# Side-chain replacements in a nanobody against a Halocatena DUF5783 family protein

Target, a DUF5783 family protein from Halocatena: MTEFDPERFEDKYVHYFPELQEAYKRAFETMNEQYDSQLIHAIDQQVLNESEPFYDDGFTIELPEDPTERVSGVVVSDDKVDRVLDRYVTELRRELAAVFDLEPTEDQHEK

Starting nanobody: EVQLVESGGGLVQAGGSLRLSCVASGITSSVLNMAWYRQPPGNERDWVATIFKGYTSYADSVKGRFTVSRDNAKNTLYLQMNSLEPEDTATYYCWDEYRSIWGQGTLVTVSS

Predicted structure:
Amino acid sequence: MTEFDPERFEDKYVHYFPELQEAYKRAFETMNEQYDSQLIHAIDQQVLNESEPFYDDGFTIELPEDPTERVSGVVVSDDKVDRVLDRYVTELRRELAAVFDLEPTEDQHEK
Amino acid sequence: EVQLVESGGGLVQAGGSLRLSCVASGITSSVLNMAWYRQPPGNERDWVATIFKGYTSYADSVKGRFTVSRDNAKNTLYLQMNSLEPEDTATYYCWDEYRSIWGQGTLVTVSS
Repeated sequence: MTEFDPERFEDKYVHYFPELQEAYKRAFETMNEQYDSQLIHAIDQQVLNESEPFYDDGFTIELPEDPTERVSGVVVSDDKVDRVLDRYVTELRRELAAVFDLEPTEDQHEK
Repeated sequence: EVQLVESGGGLVQAGGSLRLSCVASGITSSVLNMAWYRQPPGNERDWVATIFKGYTSYADSVKGRFTVSRDNAKNTLYLQMNSLEPEDTATYYCWDEYRSIWGQGTLVTVSS
């Protein structure tokens, strides 16, 4: 059982590197099963490559500037890229909570 | 199916440099979560370096001498090896964490 300490997460790559790798892997696999594989790989390579997770009473994902505009090499609208990116980020937050056995954030709940 | 192919190994004198490449092939490929390992003759595979998104990490024995980088457009992972020592002699492998697969390896021999 992985023990989660929010203070250790400030140096997350030292303390939680395997957990971060697993969470990103699980999010990728889930999205890749549900959406077009070329789009998911593009988002992963062109946006999430420069993402950073933080924890403050829940996980958040910091994205690079203009994340939707970074996605190239796929034939889809910007609106679709934006929607799929939002879903991917939500899934990543869920997988981060899961690898640490934490409850999902409010963004993980259907209303 | 995804394959990893390392290249750039060879014979080099101590103090020299080499740049290894690992090309990830397949319909959809990613080099965001990958590592380099090496296996000295007659020994187990040892971790050398990891790249995960923008984060890199190195074994103490190679810090300051080796640099991992990637070119996402080419799905290629690089290992720049400087100030090579005879102890760096090994077969070098890349490892894809997302798919849990190894490359075939490339031999680096550092002569004194």

Numbering is sequential along each chain, with no antibody scheme applied. The site is mostly helical. The binder's CDR2 faces target Tyr13, Phe17, Leu20, Gln21 and Tyr24, while CDR1 lies along a polar stretch including target His41, Asp44, Gln45 and Asn49. CDR3 reaches target Lys25, Phe28, His41 and Asp44.

All structures and changes in binding here are computed, not measured. Each mutant is built on and compared with the baseline, the best design so far. Residues are the binder's unless marked as the target's.

## Phe52 to Ser

What happens when Phe52 in CDR2 becomes Ser?

Result: Predicted affinity falls sharply, and Phe52 stays. Its ring rests against target Tyr13, Phe17, Leu20, Gln21 and Tyr24. The mutant cannot be placed reliably, but a small polar serine probably leaves this largely hydrophobic patch uncovered.

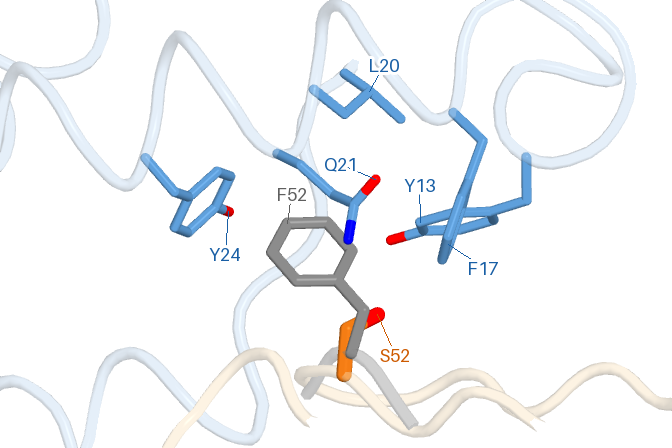
Phe52 to Ser, overlaid on the baseline pose, with the old side chain gray, the new one orange, and target Tyr13, Phe17, Leu20, Gln21 and Tyr24 blue. Dashes in these pictures mark polar contacts in a single prediction; only those that persist from model to model count as bonds in the text.

## Tyr98 to Lys

How does changing Tyr98 to Lys in CDR3 affect binding?

Result: This is expected to reduce affinity greatly, so it is dropped. Tyr98 lies against target Lys25 and Phe28 and hydrogen-bonds to target Asp44. No dependable pose emerges for the mutant, which plausibly suffers from losing the ring and bringing a positive charge near target Lys25.

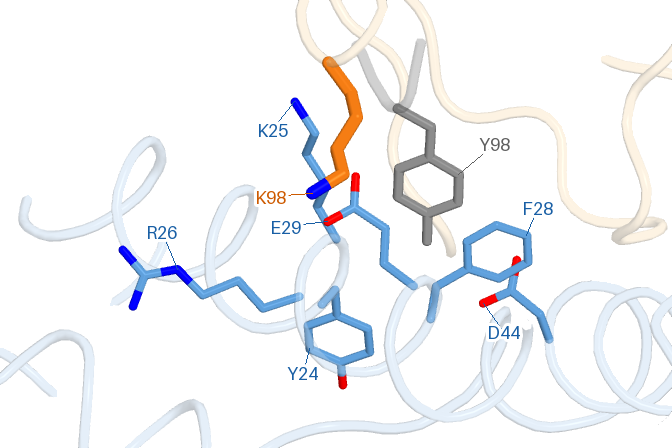
Tyr98 to Lys, overlaid on the baseline pose, near target Lys25, Phe28 and Asp44.

## Tyr55 to Phe

What follows from changing Tyr55 to Phe in CDR2?

Result: Predicted affinity falls, and the baseline stands. Tyr55 contacts target Tyr13 and Phe17. Phenylalanine lacks only the hydroxyl, which suggests that this group matters, though neither the ring contacts nor the mutant's uncertain pose shows why.

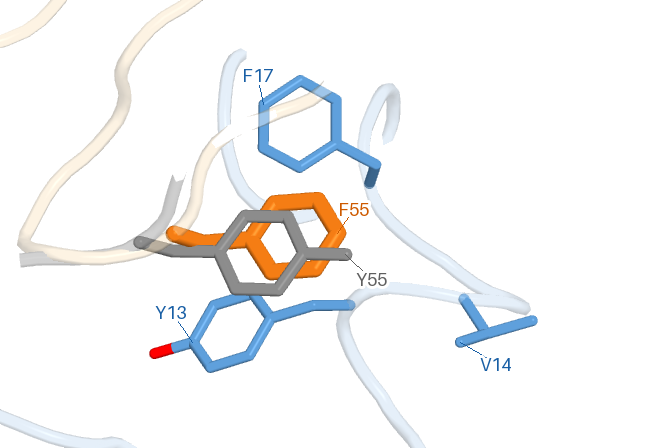
Tyr55 to Phe beside target Tyr13, Val14 and Phe17.

## Ser57 to Asn

Does changing Ser57 to Asn in CDR2 make a difference?

Result: Predicted affinity rises, and this mutant becomes the baseline. Neither residue touches the target consistently, and the backbone hydrogen bond from Ser29 to target Gln45 disappears. The contacts do not account for the gain.

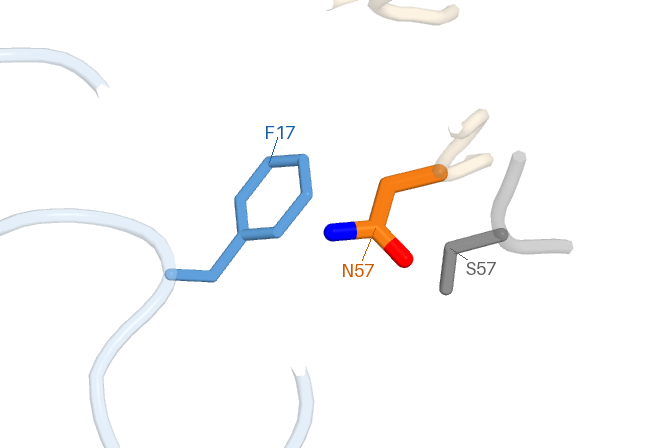
Ser57 to Asn, shown with target Phe17.

## Thr50 to Ser

What is the effect of Thr50 to Ser in CDR2?

Result: Predicted affinity is essentially unchanged, so Thr50 remains. In this baseline threonine only grazes target Gln21, and serine brushes target Phe17 and Gln21. The extra methyl group seems to contribute little.

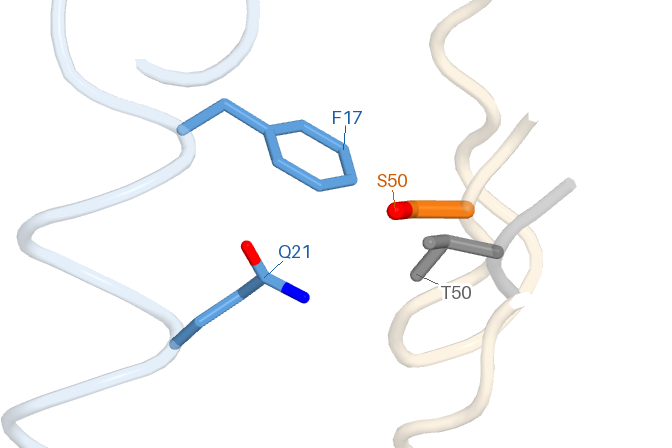
Thr50 to Ser near target Phe17 and Gln21.

## Phe52 to Tyr and Asn57 to Tyr

What if Phe52 and Asn57, both in CDR2, become Tyr together?

Result: The pair is expected to reduce affinity severely, and neither is kept. Phe52 sits in the patch around target Leu20, Asn57 has no lasting contact, and the mutant's position is uncertain. A hydroxyl may be hard to bury in that patch, but the two effects cannot be separated here.

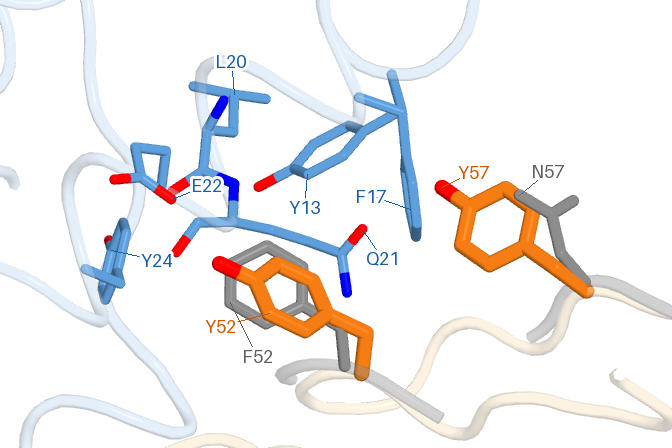
Phe52 to Tyr and Asn57 to Tyr, overlaid on the baseline pose, with target Tyr13, Phe17, Leu20, Gln21 and Tyr24.

## Phe52 to Leu

How does the design fare with Phe52 changed to Leu?

Result: Predicted affinity falls steeply, leaving the baseline as it is. The mutant has no reliable pose. Leucine is hydrophobic but smaller and branched, so it probably cannot match the flat ring's reach across target Tyr13, Phe17, Leu20, Gln21 and Tyr24.

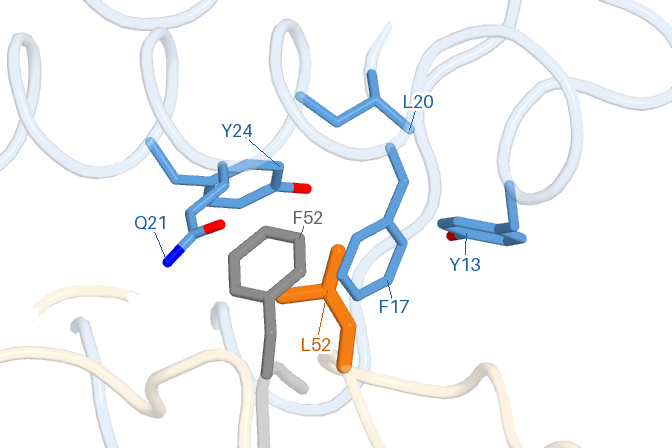
Phe52 to Leu among target Tyr13, Phe17, Leu20, Gln21 and Tyr24.

## Leu32 to Pro and Tyr55 to Leu

What comes of combining Leu32 to Pro in CDR1 with Tyr55 to Leu in CDR2?

Result: A large fall in predicted affinity rules out the pair. In the baseline, Leu32 touches target Asn49 and Tyr55 touches target Tyr13; the mutant's contacts are unclear. Proline may distort CDR1 and leucine may forfeit aromatic packing, but neither can be blamed alone.

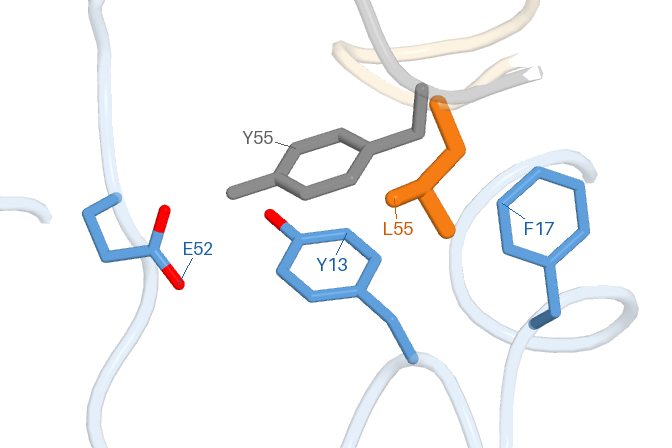
Tyr55 to Leu, overlaid on the baseline pose, with target Tyr13, Phe17 and Glu52.

## Leu32 to Asn

What happens when Leu32 becomes Asn?

Result: The replacement is expected to enhance affinity and joins the baseline. Asn32 keeps leucine's contact with target Asn49 and adds hydrogen bonds to the side chain and backbone of target Asp44. An amide appears to suit this polar stretch better than a hydrocarbon of similar size. Elsewhere, Asn57 now settles against target Phe17, Glu97 against target Lys25 and Arg99 against target His41.

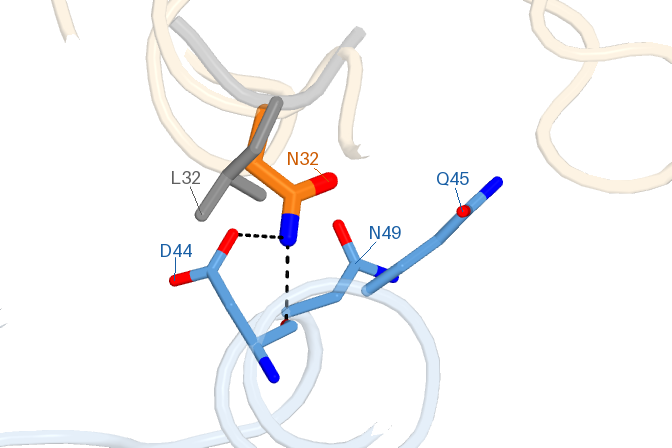
Leu32 to Asn beside target Asp44, Gln45 and Asn49.

## Lys53 to Arg and Glu97 to Ile

How do Lys53 to Arg in CDR2 and Glu97 to Ile in CDR3 act together?

Result: Predicted affinity rises, and both are carried forward. Like lysine, Arg53 lies against target Tyr24 and hydrogen-bonds to target Tyr13 and the backbone of target Ser51. With its broader guanidinium group, it adds a hydrogen bond to the backbone of target Leu48 and a salt bridge to target Glu52. Position 97 trades its packing and salt bridge with target Lys25 for contact with target Gln21 and a hydrogen bond from its own backbone to that lysine.

Other contacts shift too. Target Gln45 gains a hydrogen bond with the Thr28 backbone and contact with Ser30, and Tyr55 hydrogen-bonds to target Glu52. Hydrogen bonds are lost from Asn32 to the target Asp44 side chain, Asn33 to target Gln21 and framework Arg70 to target Asn49. The gain cannot be assigned to either replacement alone.

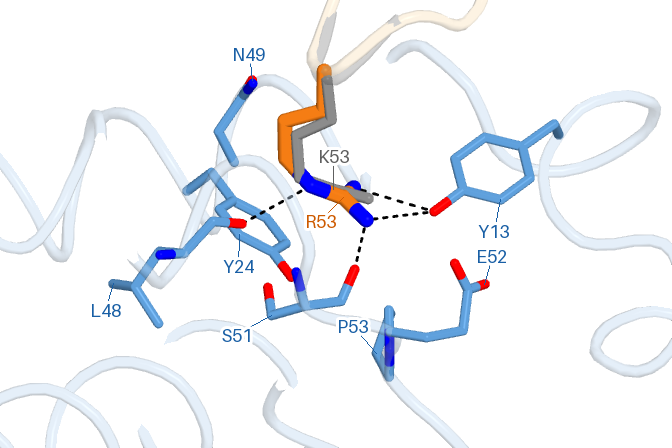
Lys53 to Arg with target Tyr13, Tyr24, Leu48, Ser51 and Glu52.

## Thr28 to Phe

What does Thr28 to Phe in CDR1 do?

Result: Predicted affinity holds about level, and Thr28 is retained. Both residues contact target Gln38 and His41 and hydrogen-bond through their backbone to target Gln45. The ring also reaches target Ser37, apparently without net benefit.

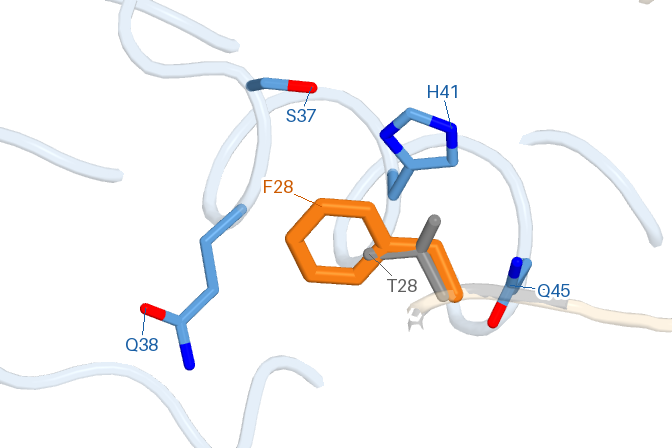
Thr28 to Phe near target Ser37, Gln38, His41 and Gln45.

## Asn57 to Tyr

How does Asn57 to Tyr fare on its own?

Result: It is expected to reduce affinity, so Asn57 stays. Either side chain rests against target Phe17, and the contacts leave the loss unexplained. An aromatic neighbour on the target does not guarantee that adding a ring helps.

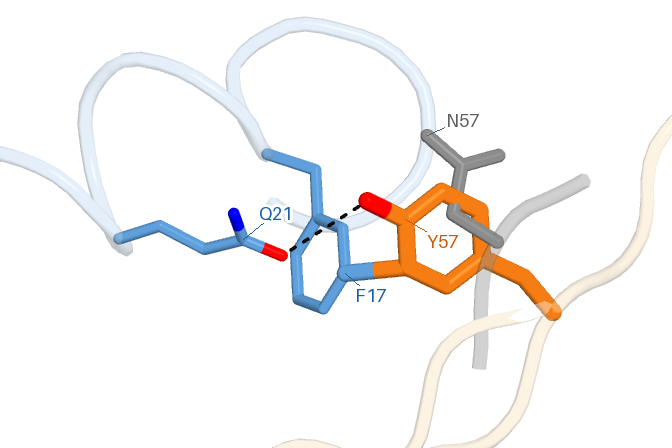
Asn57 to Tyr beside target Phe17 and Gln21.

## Tyr55 to Gln

What if Tyr55 becomes Gln?

Result: Predicted affinity falls, and the mutant is set aside. Glutamine still touches target Tyr13 but loses the contact with target Phe17 and the hydrogen bond to target Glu52, while Arg53 picks up target Asn49. Taken with the phenylalanine mutant, this suggests that position 55 uses both ring and hydroxyl.

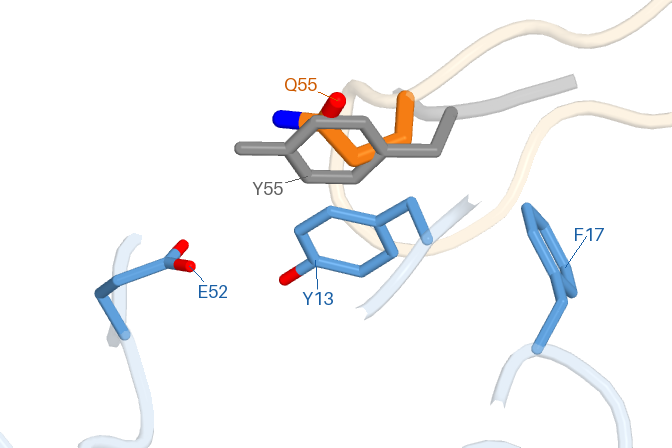
Tyr55 to Gln with target Tyr13, Phe17 and Glu52.

## Phe52 to Leu on the current baseline

What does Phe52 to Leu do now that positions 32, 53 and 97 have changed?

Result: Predicted affinity again falls sharply, and Phe52 remains. Leucine contacts target Phe17, Leu20 and Gln21 but, unlike the ring, misses target Tyr24. The Arg53 salt bridge to target Glu52 and the Ile97 backbone hydrogen bond to target Lys25 also vanish, suggesting that the ring helps seat both loops.

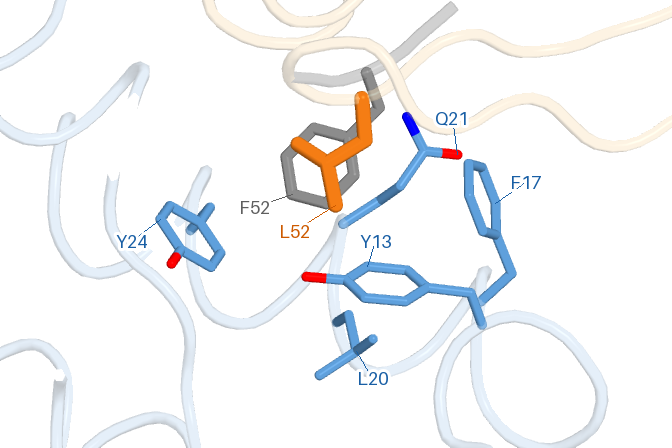
Phe52 to Leu beside target Tyr13, Phe17, Leu20, Gln21 and Tyr24.

## Tyr98 to Val

How does binding respond when Tyr98 becomes Val?

Result: The replacement is expected to reduce affinity greatly and is not kept. Tyr98 spans target Tyr24, Lys25, Phe28 and Asp44, whereas the mutant cannot be positioned with confidence. Since both lysine and valine fare badly, loss of the large aromatic side chain is the likely common cause.

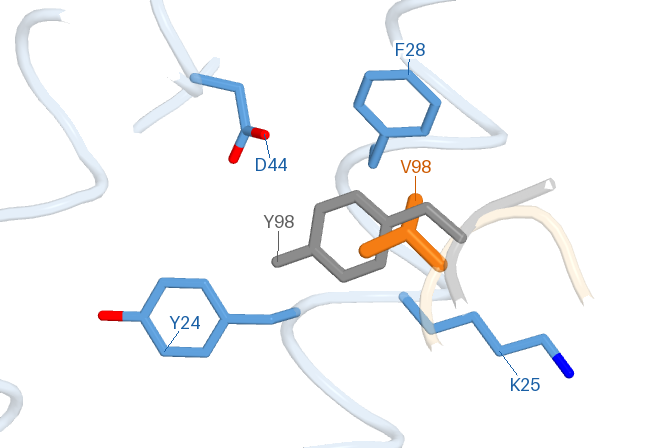
Tyr98 to Val among target Tyr24, Lys25, Phe28 and Asp44.

## Arg99 to Leu

What is the effect of Arg99 to Leu in CDR3?

Result: Predicted affinity rises, and Leu99 enters the baseline. Arginine's hydrogen bond to target His41 gives way to leucine's contact with target Phe28. Covering that hydrophobic ring is plausibly worth more than a hydrogen bond for which water competes.

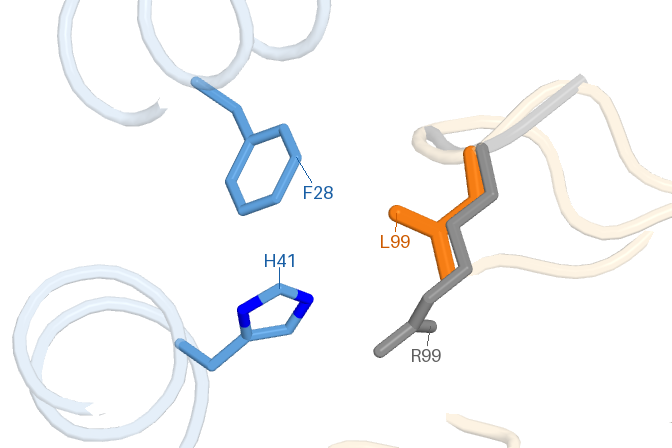
Arg99 to Leu near target Phe28 and His41.

## What does this target want from a binder?

The best design carries Leu32 to Asn, Lys53 to Arg, Ser57 to Asn, Glu97 to Ile and Arg99 to Leu. Its predicted affinity is far above the starting nanobody's, and its interface is modelled with confidence.

Final nanobody: EVQLVESGGGLVQAGGSLRLSCVASGITSSVNNMAWYRQPPGNERDWVATIFRGYTNYADSVKGRFTVSRDNAKNTLYLQMNSLEPEDTATYYCWDIYLSIWGQGTLVTVSS

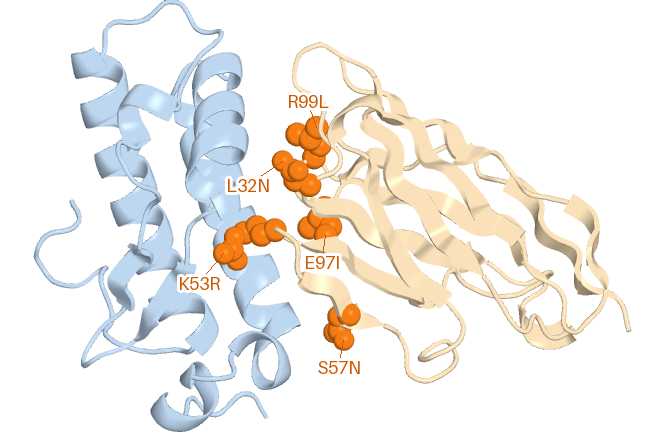
The final complex, with the target pale blue, the binder pale orange and the side chains that differ from the start as orange spheres.

The predictions favor an aromatic core: Phe52 against target Phe17, Leu20, Gln21 and Tyr24, and Tyr98 across target Tyr24, Lys25, Phe28 and Asp44. Tyr55 supports it, with its ring against target Tyr13 and Phe17 and a hydrogen bond to target Glu52.

Around that core, they favor small amides at position 32, by target Asn49, and at position 57, by target Phe17, plus a hydrophobic leucine at 99 against target Phe28. Arg53, which reaches target Glu52 and the nearby backbone, is favored together with Ile97. Positions 28 and 50 tolerate the one alternative tried at each.

The predictions argue against giving up the ring at 52 or 98, removing the ring or hydroxyl at 55, and placing tyrosine at 57. Tyrosine at 52 and proline at 32 also call for caution, although each appears only in a double mutant.